# Tuning a nanobody against a TfoX/Sxy family protein

The target, a TfoX/Sxy family protein from Alphaproteobacteria (possibly a single domain of it): MSLQLARAQAEEIAERIAGLGPVAVTRFFSGAGLVLEGVQFAFVIAGSLYLKVDDETRPQFEAAGAAPFSYSGPKKQVVVTSYYETPASVLEEDDTLTAWAADAFGAARRTQAKKPKRARKPKAAKSS

The starting binder, a 124-residue nanobody: EVQLVESGGGLVQPGGSLRLSCAASGRIEGFYAGGWYRQAPGKGRELVAGIYKGAPPPGYADSVKGRFTISRDNAKNTLYLQMNSLRPEDTAVYYCAFRRLVRRGGRVYVYDYWGQGTLVTVSS

Predicted complex (target, then binder):
């Protein structure tokens, strides 16, 4: 059951990077999303962790040989250049993974900040 | 407290070379990324080259691949940018930056540190 596996993998990732704050696991496509402060910065699909990317962070993924997320559409391959797979060497150590996840959260926030401004919400309650 | 001091900028002819240095003073524990950025007149700041913990090769902007080389001297806490085959479009203020991850009380905080910038002018 691939969705249950994706959720379990995302929950494991969330625990490994808990120093960033209370990471929530949500449903996303055929997998699971990782959300911090209401902003999705990663997801797990088919056993792979994908991290949010913008122009500032994309070169580090490409230098490591990581590919963007893609899937087959009805008529063509769809490439999502805003998410890249996590290099295996990053997954090996919690501090390294946490650093790359922090950068992904930064990319996600920068991407959100380019949209029209909305009324500011109160910050989320303290984590336990 | 961390201070970043850049050096090595100047005026050079097309095809020439420069080596930029960025020395970090103070405690640098927890730095996981270092990089060079540039800002040309009337343009936004862009990444030139970066070194990242967990990524074996450095990352480069397409416009500088094969011409620029980033390197780090861990003993001296210094980041270098070797710039070869310089072109007029490389003219910009170059900034070094470091990113630090700090763990405190089960929380993680990320800090950015920037140098003052050093001007590189490529002109015949």
């Amino acid at each position: 059951m691939s969705l249950q596996l994706a959720r379990a993998q995302a929950e494991e990732i969330a625990e490994r990077i808990a120093g960033l704050g209370p990471v929530a696991v949500t449903r996303f496509f055929s997998g699971a999303g990782l959300v911090l402060e209401g902003v999705q910065f990663a997801f797990v699909i088919a056993g792979s962790l994908y991290l949010k990317v913008d122009d500032e962070t994309r070169p580090q993924f490409e230098a490591a040989g990581a590919a963007p997320f893609s899937y087959s559409g009805p008529k063509k391959q769809v490439v999502v250049t805003s998410y890249y797979e996590t290099p295996a060497s990053v997954l090996e150590e919690d501090d390294t993974l946490t650093a790359w996840a922090a950068d992904a959260f930064g990319a996600a926030r920068r991407t959100q900040a380019k949209k029209p401004k909305r009324a500011r919400k109160p910050k989320a309650a303290k984590s336990s | 407290e961390v201070q970043l001091v850049e050096s090595g900028g100047g005026l050079v002819q097309p095809g020439g070379s420069l080596r930029l240095s960025c020395a970090a003073s103070g405690r640098i524990e927890g730095f996981y990324a270092g990089g060079w950025y540039r800002q040309a007149p009337g343009k936004g700041r862009e990444l030139v080259a970066g070194i990242y913990k967990g990524a074996p090769p450095p990352g480069y902007a397409d416009s500088v691949k094969g011409r620029f080389t980033i390197s780090r001297d861990n003993a001296k806490n210094t980041l270098y940018l070797q710039m070869n085959s310089l072109r007029p479009e490389d003219t910009a203020v170059y900034y070094c930056a470091f990113r630090r991850l700090v763990r405190r009380g089960g929380r993680v905080y990320v800090y950015d540190y920037w140098g003052q910038g050093t001007l590189v002018t490529v002109s015949s």

Numbering runs sequentially along each chain, without an antibody scheme. All structures here are predicted, and every outcome is a model's assessment of them, with nothing measured.

The site is mostly helical. One stretch of the target offers small side chains, T98 and A99, between the acidic D95 and D103, with W100 alongside. The binder meets it with all three of its binding loops, CDR1 to CDR3. Target P59, Q60 and A63 face CDR2 and the framework, while target G19 and L20 meet CDR3.

## Trial 1: Y32→R

The CDR1 change Y32→R ranks lower than the starting design, which remains the running best. Tyrosine rests against target A99 and hydrogen-bonds to target D103. Arginine might seem a natural partner for that aspartate, but the model cannot place this variant reliably. A flexible, charged chain may be a poor substitute for the ring.

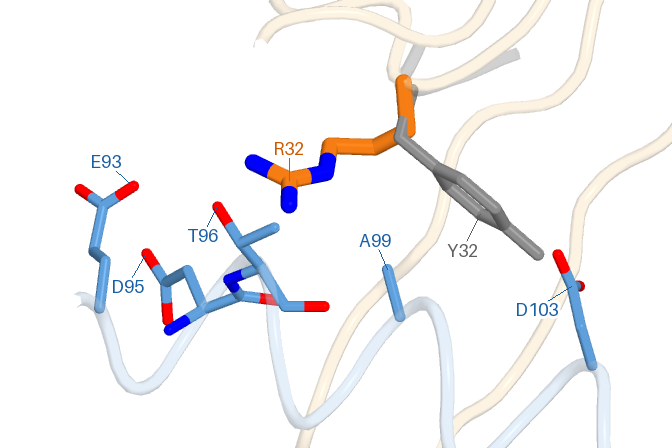
Y32→R laid onto the earlier pose, with the old side chain gray, the new one orange, and target E93, D95, T96, A99 and D103 blue. These views use one predicted model apiece and draw its polar contacts as dashes; the text goes by what most predictions agree on, which may be fewer bonds.

## Trial 2: G34→M

G34→M, also in CDR1, is predicted to be helpful and joins the running best. Neither residue touches the target consistently, so contacts do not explain the gain. Methionine may fill space within the binder and support its loops.

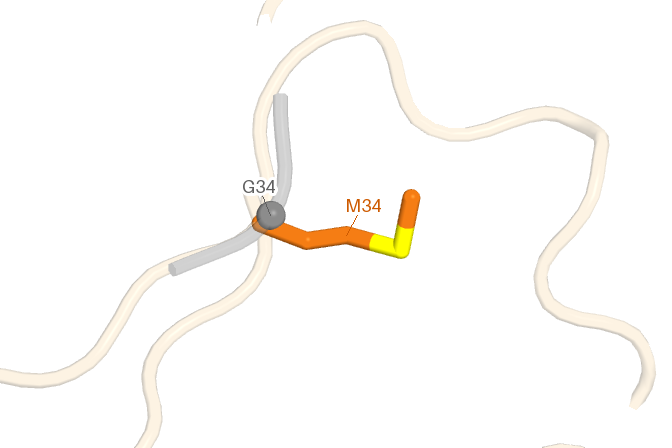
G34→M, with no target residue close enough to draw.

## Trial 3: Y52→E

With Y52→E in CDR2, the modelled interface deteriorates sharply, so tyrosine stays. Its ring lies against target Q60, whereas the glutamate variant has no dependable binding arrangement. Losing aromatic surface and bringing negative charge to an acidic site could both contribute.

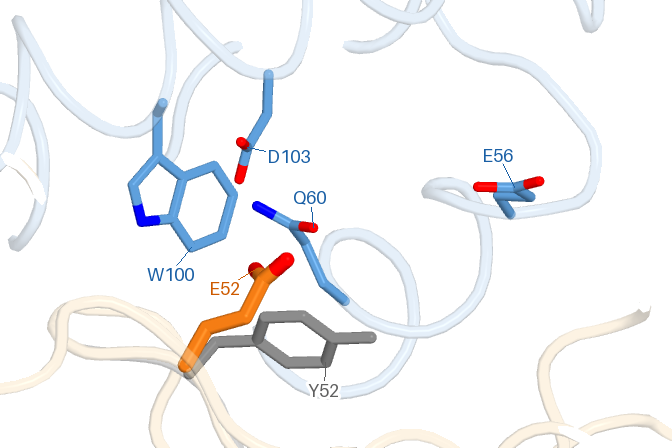
Y52→E laid onto the earlier pose, with target E56, Q60, W100 and D103.

## Trial 4: G54→V

The calculation strongly disfavors G54→V, and it is dropped. This CDR2 glycine makes a backbone hydrogen bond with target S89; with valine, the binder's placement becomes uncertain. Valine branches close to the backbone, so it may crowd the target or prevent the loop shape that the bond requires.

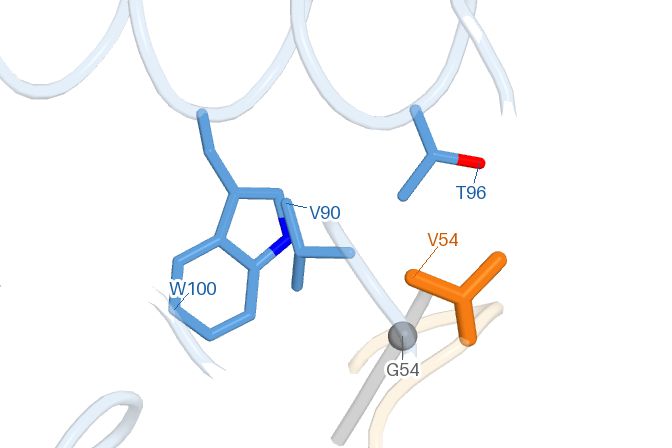
G54→V beside target V90, T96 and W100.

## Trial 5: M34→L and G105→S

Together, M34→L in CDR1 and G105→S in CDR3 rank far lower, and neither is kept. Neither original residue has a stable target partner, and the variant yields no trustworthy complex. Altered internal packing or loop geometry could be responsible, but the effects of the two changes cannot be separated.

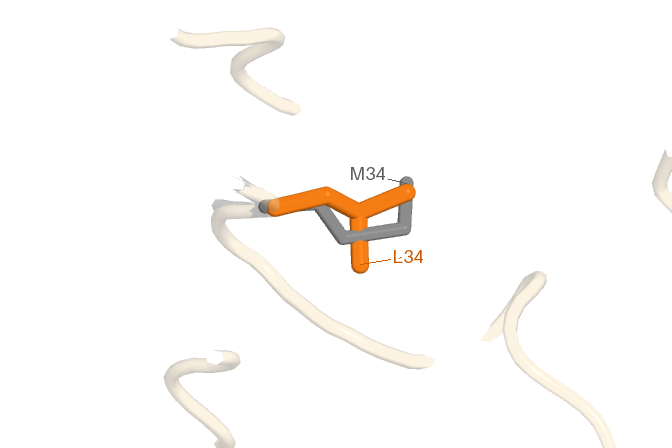
M34→L laid onto the earlier pose, with no target residue near enough to show.

## Trial 6: D112→E

D112→E in CDR3 outperforms the running best in silico and is carried forward alongside M34. The side chain keeps its charge and grows by one methylene group. It makes no lasting target contact before or after, which leaves the reason for the gain open.

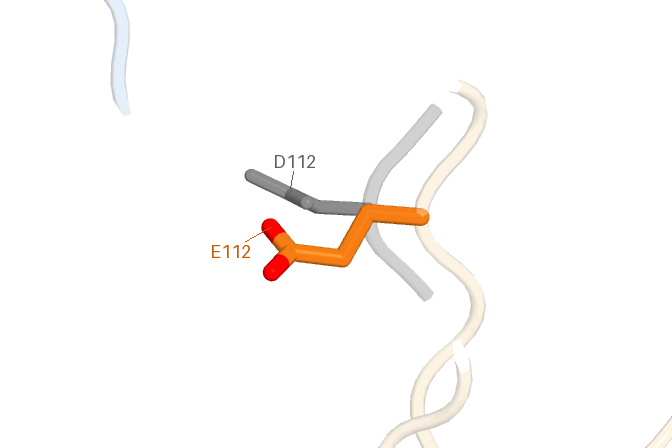
D112→E, with no target residue within drawing range.

## Trial 7: A33→G

A33→G in CDR1 is predicted to be harmful, so alanine remains. Neither residue engages the target steadily. Glycine allows more backbone conformations, which might loosen the loop holding the binder's neighboring Y32.

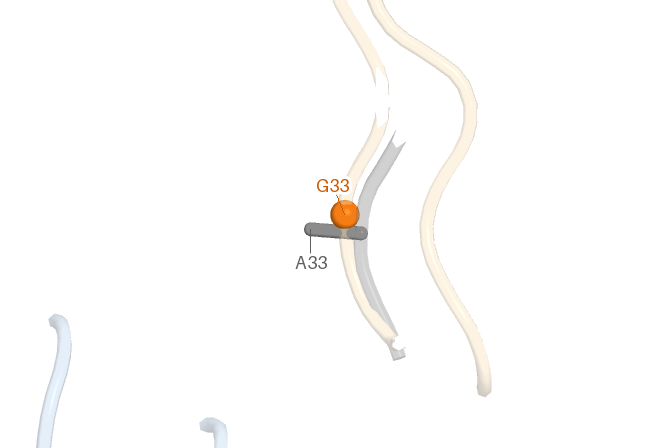
A33→G, with no target residue close enough to appear.

## Trial 8: P58→I

P58→I in CDR2 underperforms by a wide margin in silico and is discarded. Proline only grazes target A63, and the isoleucine variant cannot be positioned with confidence. So faint a contact hardly explains the loss; the loop may instead struggle to accommodate a bulky, branched residue.

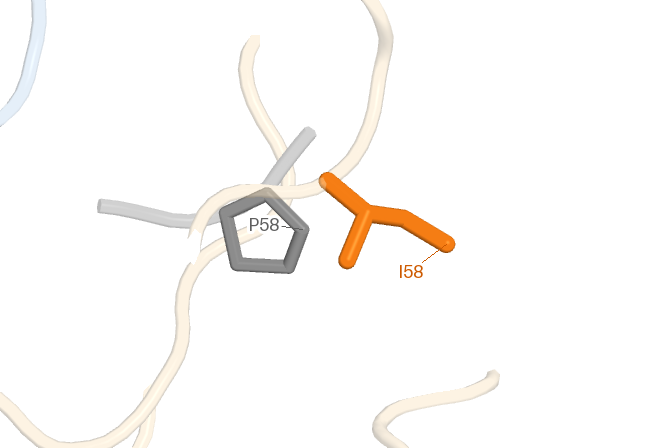
P58→I, with no target residue near enough to draw.

## Trial 9: R99→K

R99→K in CDR3 ranks lower, leaving arginine in place. Both residues form a salt bridge with target D103, so charge alone does not appear sufficient. Arginine's longer reach and broad guanidinium group may give the pairing better geometry.

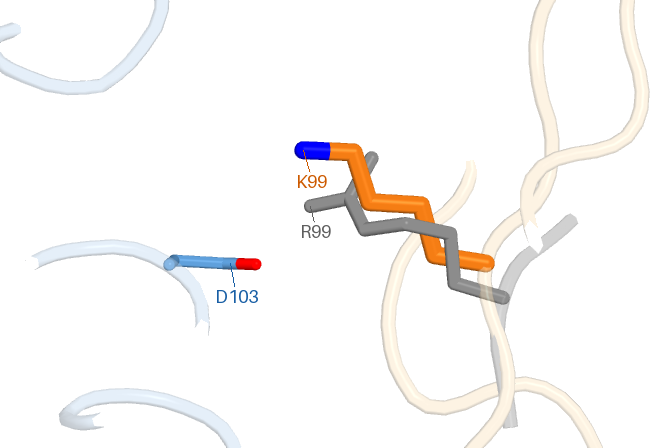
R99→K beside target D103.

## Trial 10: Y32→F

Y32→F is disfavored by the calculation and is not adopted. Phenylalanine preserves the packing against target A99 but lacks the hydroxyl that bonds to target D103. That bond seems to be useful in the current design.

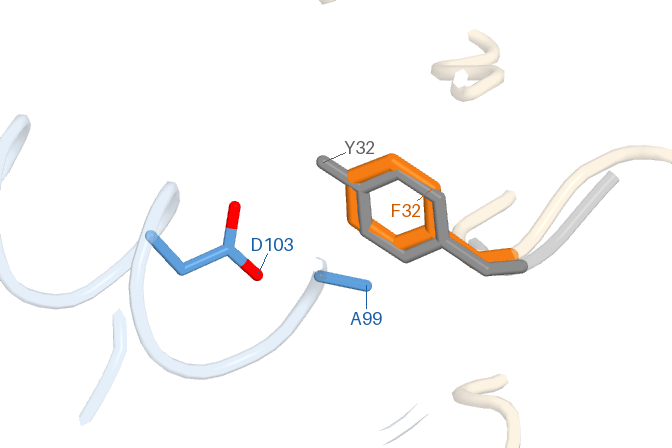
Y32→F beside target A99 and D103.

## Trial 11: G30→R

G30→R in CDR1 leaves the ranking essentially level, and the running best keeps glycine. Neither residue finds a consistent target partner. Elsewhere, framework R45 gains a salt bridge with target E56, a reminder that an added contact need not bring a net predicted benefit.

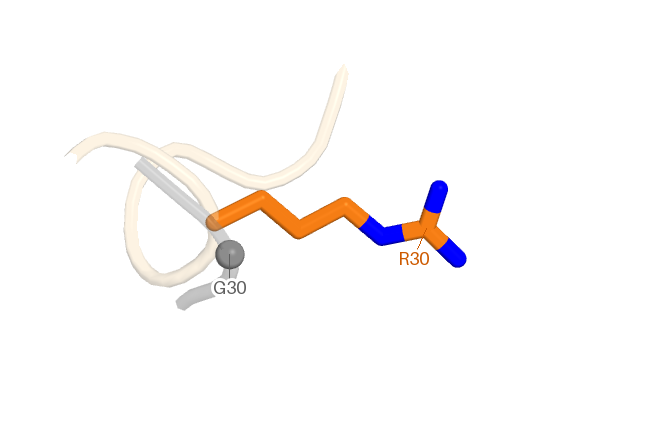
G30→R, with no target residue close enough to show.

## Trial 12: L101→W

L101→W in CDR3 is predicted to be very harmful, so leucine stays. Leucine fits against target T98 and A99, while the tryptophan variant settles into no convincing orientation. The large indole ring probably needs more room than this helix surface allows.

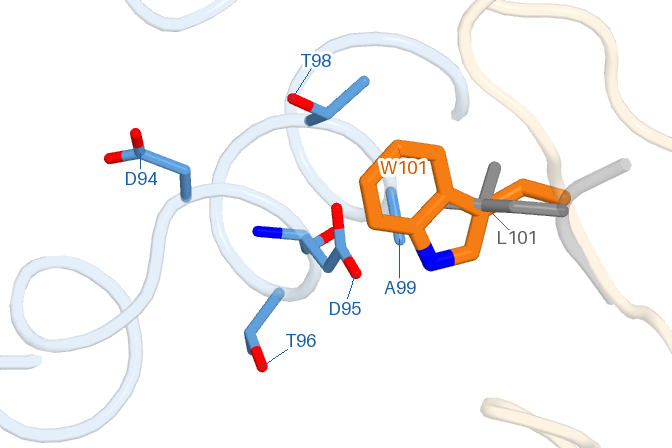
L101→W laid onto the earlier pose, with target D94, D95, T96, T98 and A99.

## Trial 13: P57→G and P58→G

With P57→G and P58→G in CDR2, the modelled interface improves, and both enter the running best. Position 57 goes from packing against target A63 to brushing it, and position 58 keeps its marginal contact. Meanwhile, binder A55 gains packing against target A63 and A64, and framework K65 gains a salt bridge with target E62.

Replacing rigid prolines may let the loop resettle so that other residues fit better. Neither change can be credited alone.

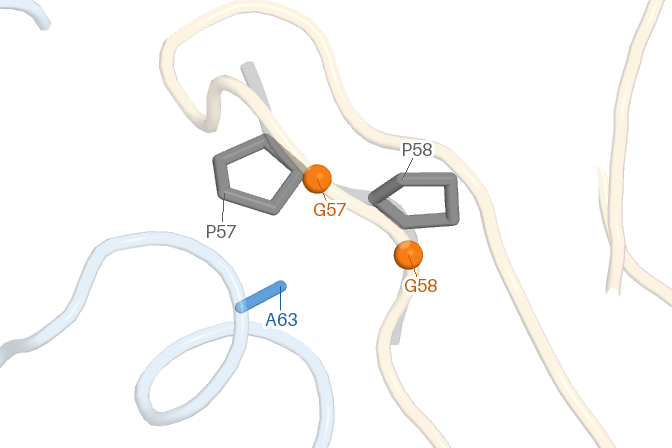
P57→G and P58→G beside target A63.

## Trial 14: Y32→F

Made in the design with the new glycines, Y32→F is predicted to be harmless, ranking about the same; tyrosine is retained. As in trial 10, the contact with target A99 survives and the bond to target D103 disappears. The same local loss now has a different outcome, suggesting that the hydroxyl's value depends on the rest of the interface.

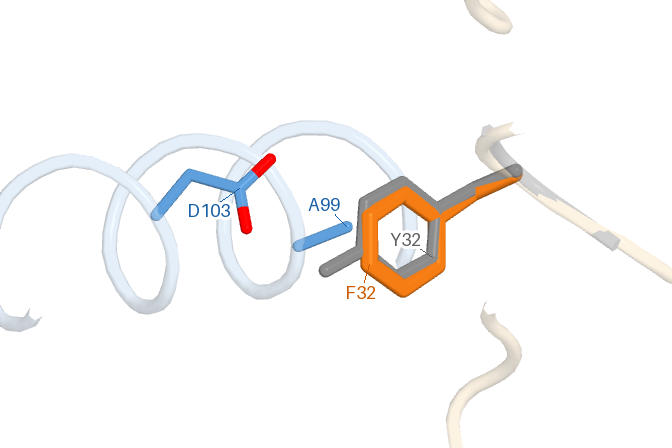
Y32→F with target A99 and D103.

## Trial 15: Y32→M and G58→P

The combination of Y32→M and G58→P ranks far lower and is set aside. Methionine lies against target T96 and A99 but loses the bond to target D103. Proline, like glycine, only skims target A63. In CDR3, R107 also loses its hydrogen bond to the backbone of target L20. Removing the aromatic ring, stiffening CDR2, or both could explain the decline.

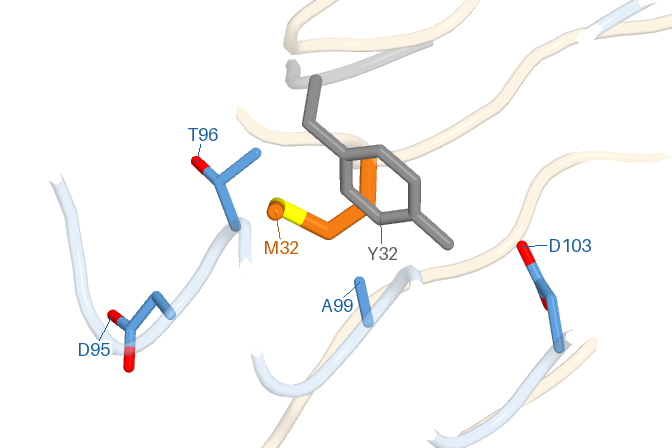
Y32→M beside target D95, T96, A99 and D103.

## The resulting design

The overall best comes from trial 13 and carries G34→M, P57→G, P58→G and D112→E. It ranks far higher than the start, and its interface is predicted with confidence.

Its sequence: EVQLVESGGGLVQPGGSLRLSCAASGRIEGFYAMGWYRQAPGKGRELVAGIYKGAPGGGYADSVKGRFTISRDNAKNTLYLQMNSLRPEDTAVYYCAFRRLVRRGGRVYVYEYWGQGTLVTVSS

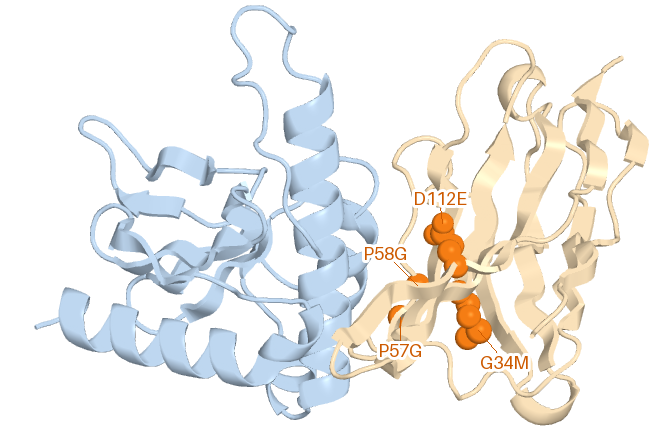
The whole final complex, with the target pale blue, the binder pale orange and side chains that differ from the start as orange spheres.

## What this target wants

The predictions favor positive side chains facing the target's acids. Binder K53, K65, R99 and R103 pair with target E93, E62, D103 and D95, respectively. Of these binder positions only 99 is varied, and there arginine is preferred to lysine.

For packing, they favor an aromatic ring at binder position 32 against target A99, with tyrosine the safer choice. Tyrosine at 52 suits target Q60, and leucine at 101 suits target T98 and A99. Binder L47 and A55 add packing, while R107 and V108 hydrogen-bond to the target backbone around G19, though these positions are untested.

Residues with little side-chain contact matter too. The calculation prefers binder G54, the G57 and G58 pair, A33, M34 and E112, possibly for their effects on loop shape. It argues against arginine at 32, glycine at 33, glutamate at 52, valine at 54, isoleucine at 58 and tryptophan at 101.